Nanobody design against stage VI sporulation protein F

A phenylalanine ends the target chain, its aromatic ring sitting just beyond a helix rich in aliphatic side chains and lysines. The target was bacterial stage VI sporulation protein F, possibly a single domain of it, and the binder was a 122-residue nanobody. All structures, and every verdict on whether a swap strengthened, weakened or maintained binding, were computed rather than measured.

Target sequence: MDIKGKIEEIVERVKADKDFSSKFMSDPVKAVESVIGIDLPDAQINALIDGVKAKLTADKAGDMLGSIKKLF

Starting nanobody: QVQLVESGGGVVQAGGSLRLSCAASGSTFRILAWAWYRQAPGNVRRLVAAILAVNDLTNYEDSVRGRFTISRDNAENTVSLQMNSLKPEDTAIYYCNVFYEDLISGIIGQSWGQGTQVTVSS

Co-folded model of the target and the binder:
Amino acid sequence: MDIKGKIEEIVERVKADKDFSSKFMSDPVKAVESVIGIDLPDAQINALIDGVKAKLTADKAGDMLGSIKKLF
Amino acid sequence: QVQLVESGGGVVQAGGSLRLSCAASGSTFRILAWAWYRQAPGNVRRLVAAILAVNDLTNYEDSVRGRFTISRDNAENTVSLQMNSLKPEDTAIYYCNVFYEDLISGIIGQSWGQGTQVTVSS
């Protein structure tokens, strides 16, 4: 499985789909499973969840710094 | 989360001056940048002036350059906009905007004031 590719897919879904975003925040395991379509070991599910959270945090920080740069 | 309180708006005759002020309050944070925006009736909100906290780099909209001065006070966590030689076309709602870092979480945030009316009569 391409873990990095799946993280990016889930991140794009969270950004694009408000209902999916809400599901990810309330029950990230089920949200991830709905994208993957198969039952994965807990360690792999948790790695996907952690990777998605880390990427969303980093993307938001980059967006904010970009907004500051545009002021000048 | 950082809260902003604007003050200093009002009605003034053309050629007059006003000083807008905006104060930030909240939990432990570090200011990254301040900006003033304005929105005239029927128009979109547009940048007026900005100041970068690290080195006081400034930028101004061309129509206000030389007439308006943005400044900040680190001790008070405030930004000000000194507006001189005011014209009727400066009439707008002025909004304070801040970018900050939450020092506990490391999250970079943005806050807006509720706006203050500036009216310049001829």

Residues are numbered sequentially along each chain, not by an antibody scheme. Every swap was in the nanobody, and each candidate was built on and compared with the working design, the best up to that point.

1. The first candidate changed Leu57 to Arg in CDR2, and Phe99 to Tyr and Ser105 to Asn in CDR3. The starting nanobody had no reliable pose, so the old residues had no assignable contacts. The candidate was predicted to bind better and became the working design. Arg57 lay against target Phe72 and hydrogen-bonded to its backbone, Tyr99 packed against target Met64, Ser67, Ile68 and Leu71, and Asn105 made no lasting contact. Arginine plausibly suited a chain end offering both a ring and backbone oxygens, although no swap was isolated.

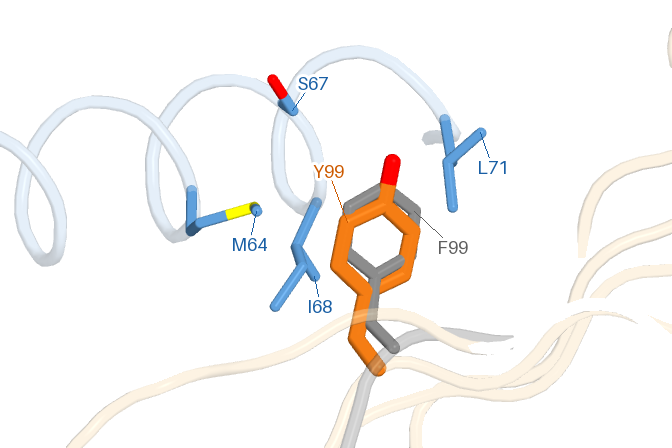
Phe99 to Tyr beside target Met64, Ser67, Ile68 and Leu71, with the old side chain gray, the new one orange and target residues blue. Only one of the repeated predictions is pictured each time, with dashes for its possible hydrogen bonds; the text goes by what most predictions agree on, which may be fewer bonds.

2. Next came Leu32 to Phe in CDR1, with Ala50 to Tyr and Arg57 to Asp in CDR2. Leu32 had rested on target Ile68, Ala50 on target Leu71 and Phe72, and Arg57 on Phe72. The set was predicted to diminish binding sharply, and no dependable pose remained. Tyrosine may have overfilled the alanine's space, while aspartate could not replace arginine as a hydrogen-bond donor.

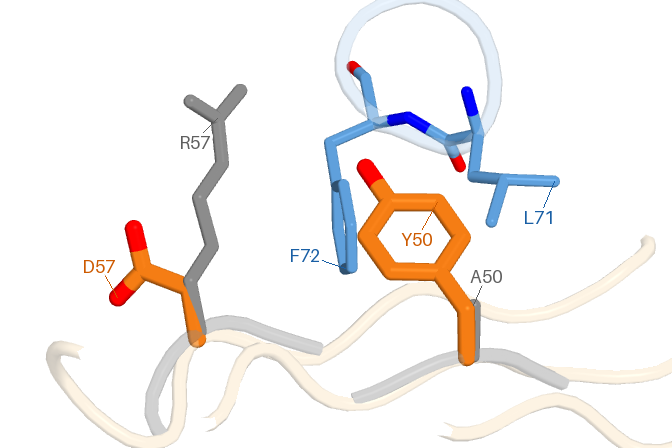
Ala50 to Tyr and Arg57 to Asp, laid onto the earlier pose near target Leu71 and Phe72.

3. This candidate combined Arg57 to Lys, Asn59 to Ser and Gln110 to Val. Like Arg57, Asn59 in CDR2 had contacted target Phe72, and it also hydrogen-bonded to the backbone of target Leu71; Gln110 in CDR3 only grazed target Met64. The candidate underperformed badly in silico and could not be placed with confidence. Lysine keeps the charge but lacks the flat guanidinium, and serine is shorter than asparagine, so either could have loosened the hold on the target's tail.

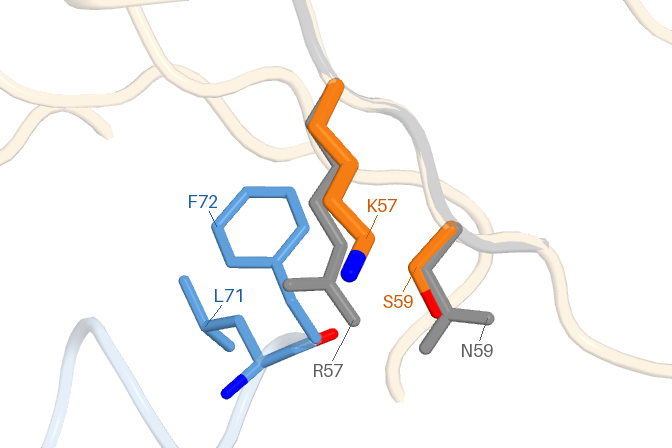
Asn59 to Ser and Arg57 to Lys, laid onto the earlier pose near target Leu71 and Phe72.

4. Thr58 to Ser was tried alone, at a CDR2 position that just brushed target Phe72. It was predicted to be strongly deleterious, and the pose became uncertain. So slight a contact does not explain that cost for one methyl group.

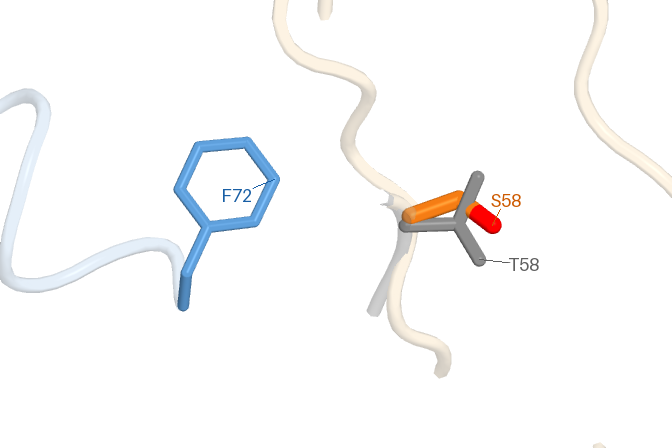
Thr58 to Ser, laid onto the earlier pose near target Phe72.

5. Tyr99 to Phe removed the hydroxyl from the ring lying across target Met64, Ser67, Ile68 and Leu71. The swap was predicted to be neutral, and the working design kept its tyrosine. Phenylalanine covered the same residues, suggesting that the ring did the work on this largely nonpolar surface and that the first candidate's gain had come from its other swaps.

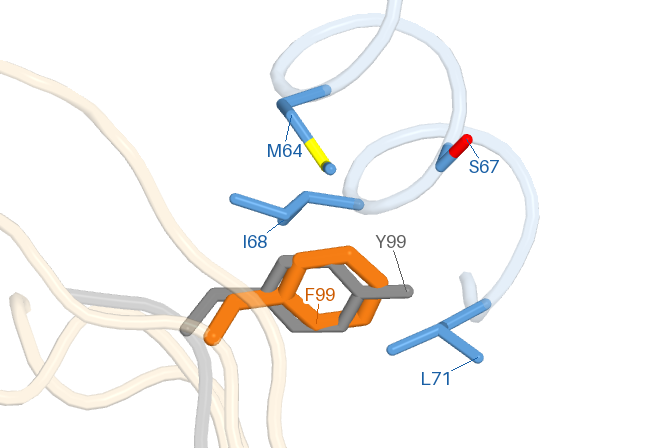
Tyr99 to Phe beside target Met64, Ser67, Ile68 and Leu71.

6. Ala33 to Gly in CDR1 was joined by Ile51 to Leu and Asn59 to Gln in CDR2. Ala33 had lightly touched target Ile68 and Ile51 target Phe72, while Asn59 held the backbone of target Leu71. This candidate was predicted to bind much worse and had no settled pose. The longer glutamine may have misplaced the amide, and glycine may have slackened CDR1.

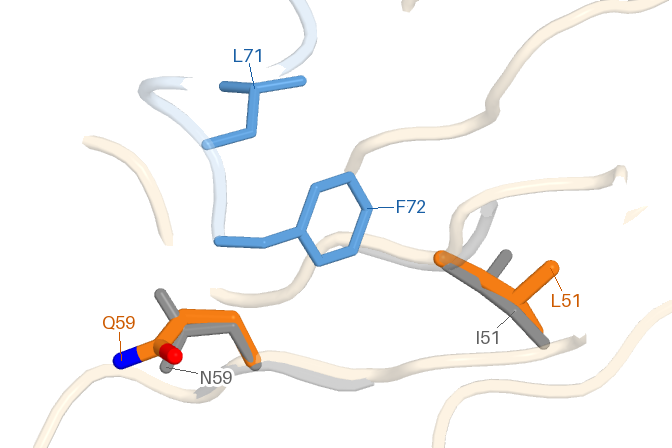
Asn59 to Gln and Ile51 to Leu, laid onto the earlier pose near target Leu71 and Phe72.

7. Leu32 to Phe was now combined with Ala50 to Pro and Leu52 to Ile. Leu32 had packed against target Ile68, and the two CDR2 residues against target Phe72, with Ala50 also reaching target Leu71. The swaps were predicted to diminish binding, leaving no trustworthy pose. Proline removes a backbone hydrogen-bond donor and isoleucine branches close to the main chain, so either might have distorted the surface under Phe72.

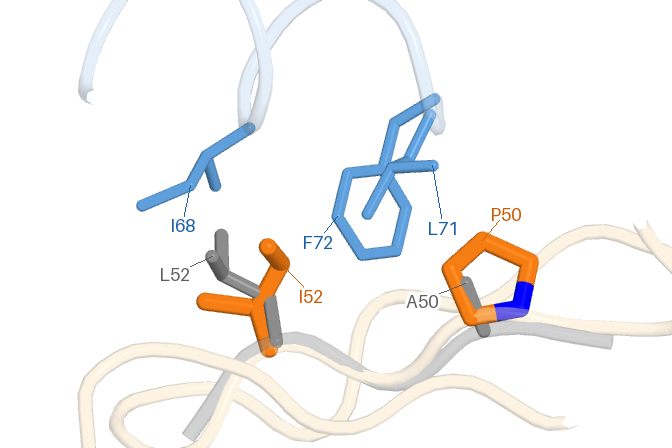
Ala50 to Pro and Leu52 to Ile, laid onto the earlier pose near target Ile68, Leu71 and Phe72.

8. Another candidate took Leu32 to Phe, Thr58 to Gln and Ile108 to Ser. Leu32 had met target Ile68, Thr58 had skimmed target Phe72, and Ile108 in CDR3 had covered target Ala61, Met64 and Leu65. It underperformed in silico, without a credible pose. A small polar serine probably left that hydrophobic patch uncovered. Phe32 had now appeared in three weaker candidates, but never alone.

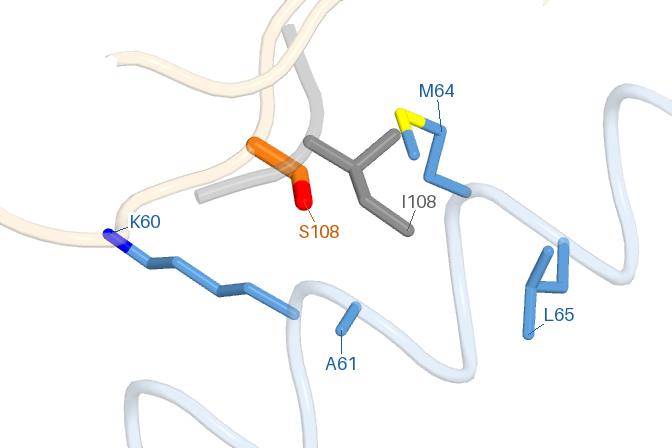
Ile108 to Ser beside target Lys60, Ala61, Met64 and Leu65.

9. Thr28 to Asn in CDR1, with Glu101 to Leu and Asn105 to Ser in CDR3, altered residues that had no persistent contact with the target. Predicted binding was essentially unchanged, and the swaps were not kept. The new side chains made no steady contact either, which probably explains the tolerance.

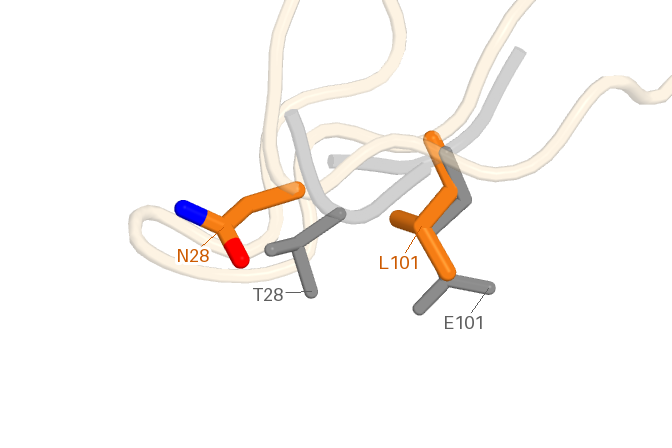
Thr28 to Asn and Glu101 to Leu, with no target residue close enough to be drawn.

10. Thr58 to Ser was paired with Ile107 to Leu in CDR3. The old residues had made only glancing contacts, with target Phe72 and target Thr57 respectively. The pair was predicted to bind far worse, and no clear pose emerged. Leucine evidently did not offset the cost already seen with the serine.

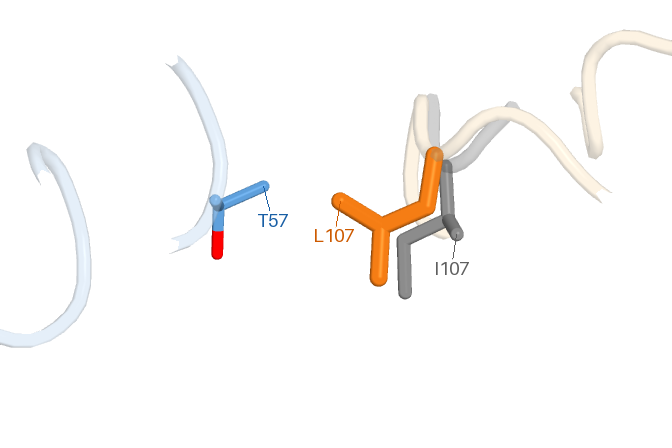
Ile107 to Leu, laid onto the earlier pose near target Thr57.

11. The same two swaps, Thr58 to Ser and Ile107 to Leu, were then made together with Ala33 to Val, where the alanine had scarcely reached target Ile68. This combination was predicted to boost binding and became the working design. The pose shifted: Val33 packed against target Met64 and Ile68, Leu107 settled against target Met25, Lys53 and Leu56, and Ser58 still only brushed target Phe72. Nanobody Leu32 moved from target Ile68 to Met64, while framework Leu47 gained target Ile68 and Asn59 added packing against target Leu71. Ala50 lost target Leu71, and Tyr99 lost target Ser67. Only the valine distinguished this candidate from the previous one, so it made the difference in this background, probably by filling space against the helix and favoring a pose that Leu107 could exploit.

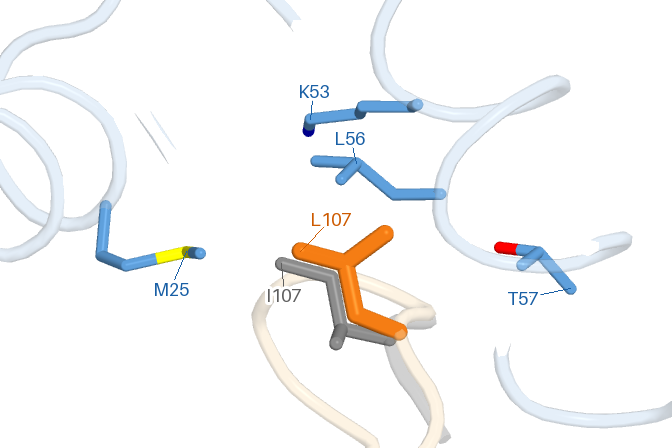
Ile107 to Leu beside target Met25, Lys53, Leu56 and Thr57, with the old binder laid onto the new pose.

12. Tyr99 to His and Leu107 to Ile were tested together. Tyr99 now lay on target Lys60 and Met64, and Leu107 on target Met25, Lys53 and Leu56. The pair was predicted to be highly deleterious, and confidence in the pose was lost. Histidine is smaller and more polar than either ring accepted earlier, and isoleucine, though tolerated in the old pose, may have fitted the new one poorly.

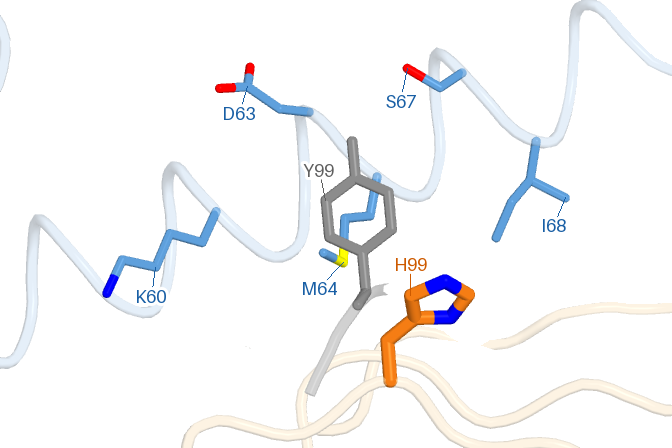
Tyr99 to His beside target Lys60, Asp63, Met64, Ser67 and Ile68.

13. Asn105 to Glu and Leu107 to Pro both fell in CDR3. The backbone of Asn105 had hydrogen-bonded to target Lys53, beside the contacts of Leu107 with target Met25, Lys53 and Leu56. In silico the candidate underperformed by a wide margin, with no convincing pose. Proline probably gave up the leucine's reach and constrained the loop, and any attraction between glutamate and lysine did not compensate.

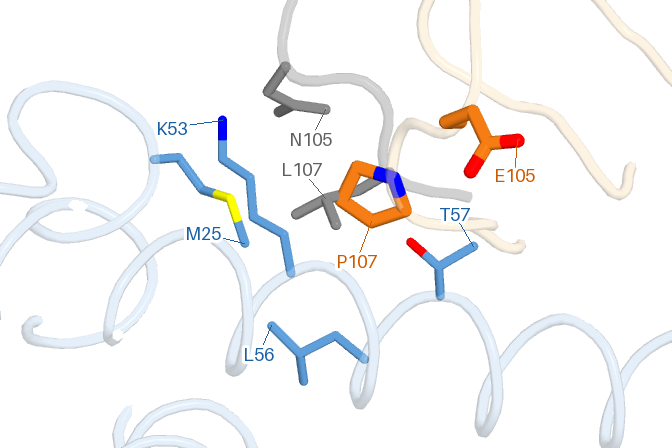
Leu107 to Pro and Asn105 to Glu, laid onto the earlier pose near target Met25, Lys53, Leu56 and Thr57.

14. Ile51 to Tyr changed a CDR2 residue that no longer touched the target consistently. The swap was predicted to be beneficial and was carried forward. Tyr51 made no steady contact either, but its neighbor Leu52 gained packing against target Ile68. The effect was presumably indirect, perhaps through the shape of CDR2.

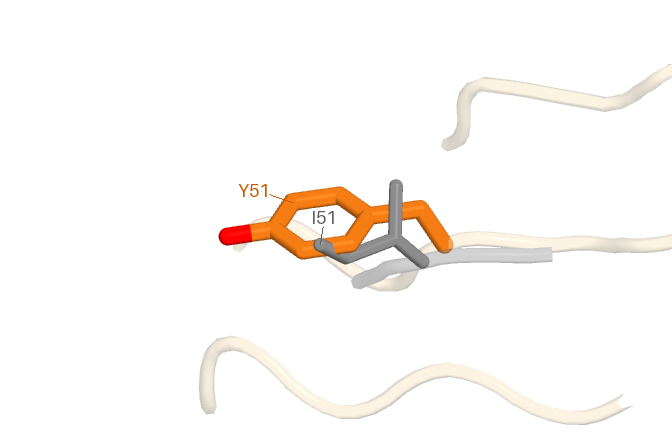
Ile51 to Tyr, with no target residue close enough to be drawn.

15. Asn55 to Asp in CDR2 accompanied Asn105 to Thr and Leu107 to Pro. Asn55 had no regular partner, Asn105 now grazed target Met25 and Lys53, and Leu107 packed against both of these and target Leu56. The candidate was predicted to bind much worse and lacked a reliable pose. Proline, shared with candidate 13, was the likeliest cause, though it was never tested alone.

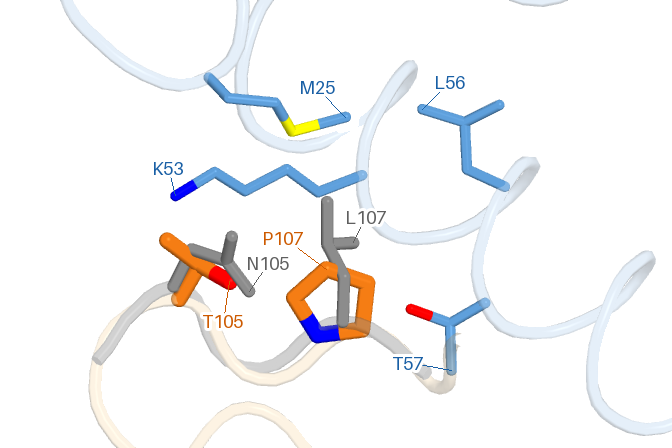
Leu107 to Pro and Asn105 to Thr, laid onto the earlier pose near target Met25, Lys53, Leu56 and Thr57.

16. Glu101 to Ile and Gly109 to Leu replaced two CDR3 residues with no stable target contacts. The candidate outperformed the working design in silico and replaced it. Leu109 packed against target Met25, Ile101 found no steady partner, and Leu52 lost its contact with target Ile68. Extra hydrophobic cover on the methionine is the simplest explanation, but the two swaps were not separated.

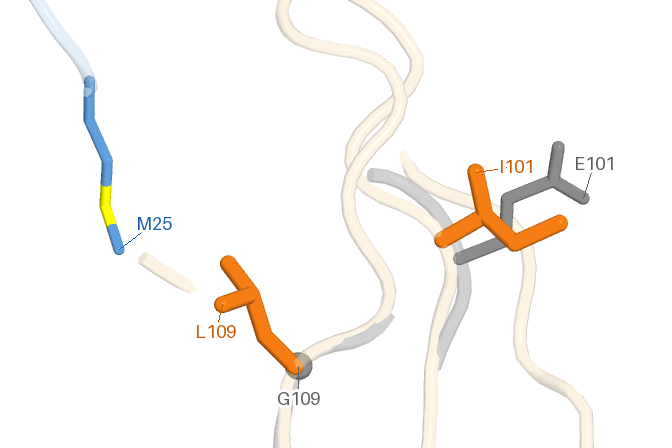
Gly109 to Leu and Glu101 to Ile, with target Met25 drawn.

Candidate 16 was the best overall, carrying Val33, Tyr51, Arg57, Ser58, Tyr99, Ile101, Asn105, Leu107 and Leu109 as changes from the start. It was predicted to bind far better than the starting nanobody, with moderate confidence in the modelled interface.

Final nanobody: QVQLVESGGGVVQAGGSLRLSCAASGSTFRILVWAWYRQAPGNVRRLVAAYLAVNDRSNYEDSVRGRFTISRDNAENTVSLQMNSLKPEDTAIYYCNVYYIDLINGLILQSWGQGTQVTVSS

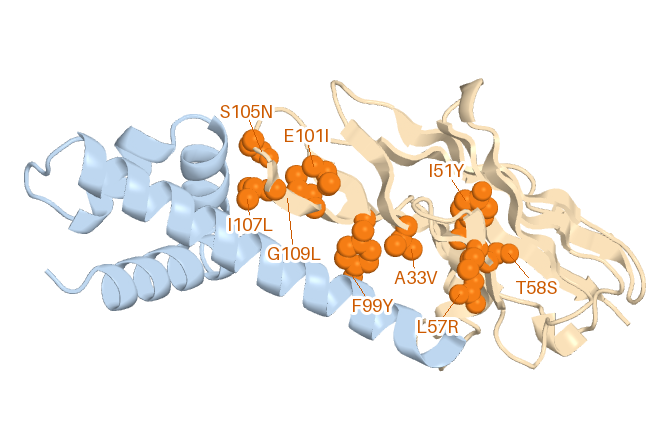
The final complex, with the target pale blue, the binder pale orange and side chains that differ from the start shown as orange spheres.

The predictions favor a mostly hydrophobic surface along the target's last helical stretch, with hydrogen bonds toward either end. At the tail, target Leu71 and Phe72 were covered by nanobody Leu47, Leu52 and Asn59, the asparagine also bonding to the Leu71 backbone. Arg57 was retained, although its early contacts were absent from the final interface. In the middle, target Met64 and Ile68 suited aliphatic side chains, Leu32 and Val33, with an aromatic ring at nanobody position 99 against target Lys60 and Met64. Further along, Ile108 covered target Thr57, Lys60 and Ala61, leucines at 107 and 109 shared the patch around target Met25, and the backbone of Asn105 bonded to target Lys53.

The predictions disfavor proline at nanobody positions 50 and 107, bulky rings at 32 and 50, glycine at 33, histidine at 99, serine at 108, and the replacements tried for Arg57 and Asn59, though all of these came in combinations. Serine at 58 was costly alone and was accepted only alongside Val33 and Leu107, so even a conservative swap is best judged in the context of its neighbors.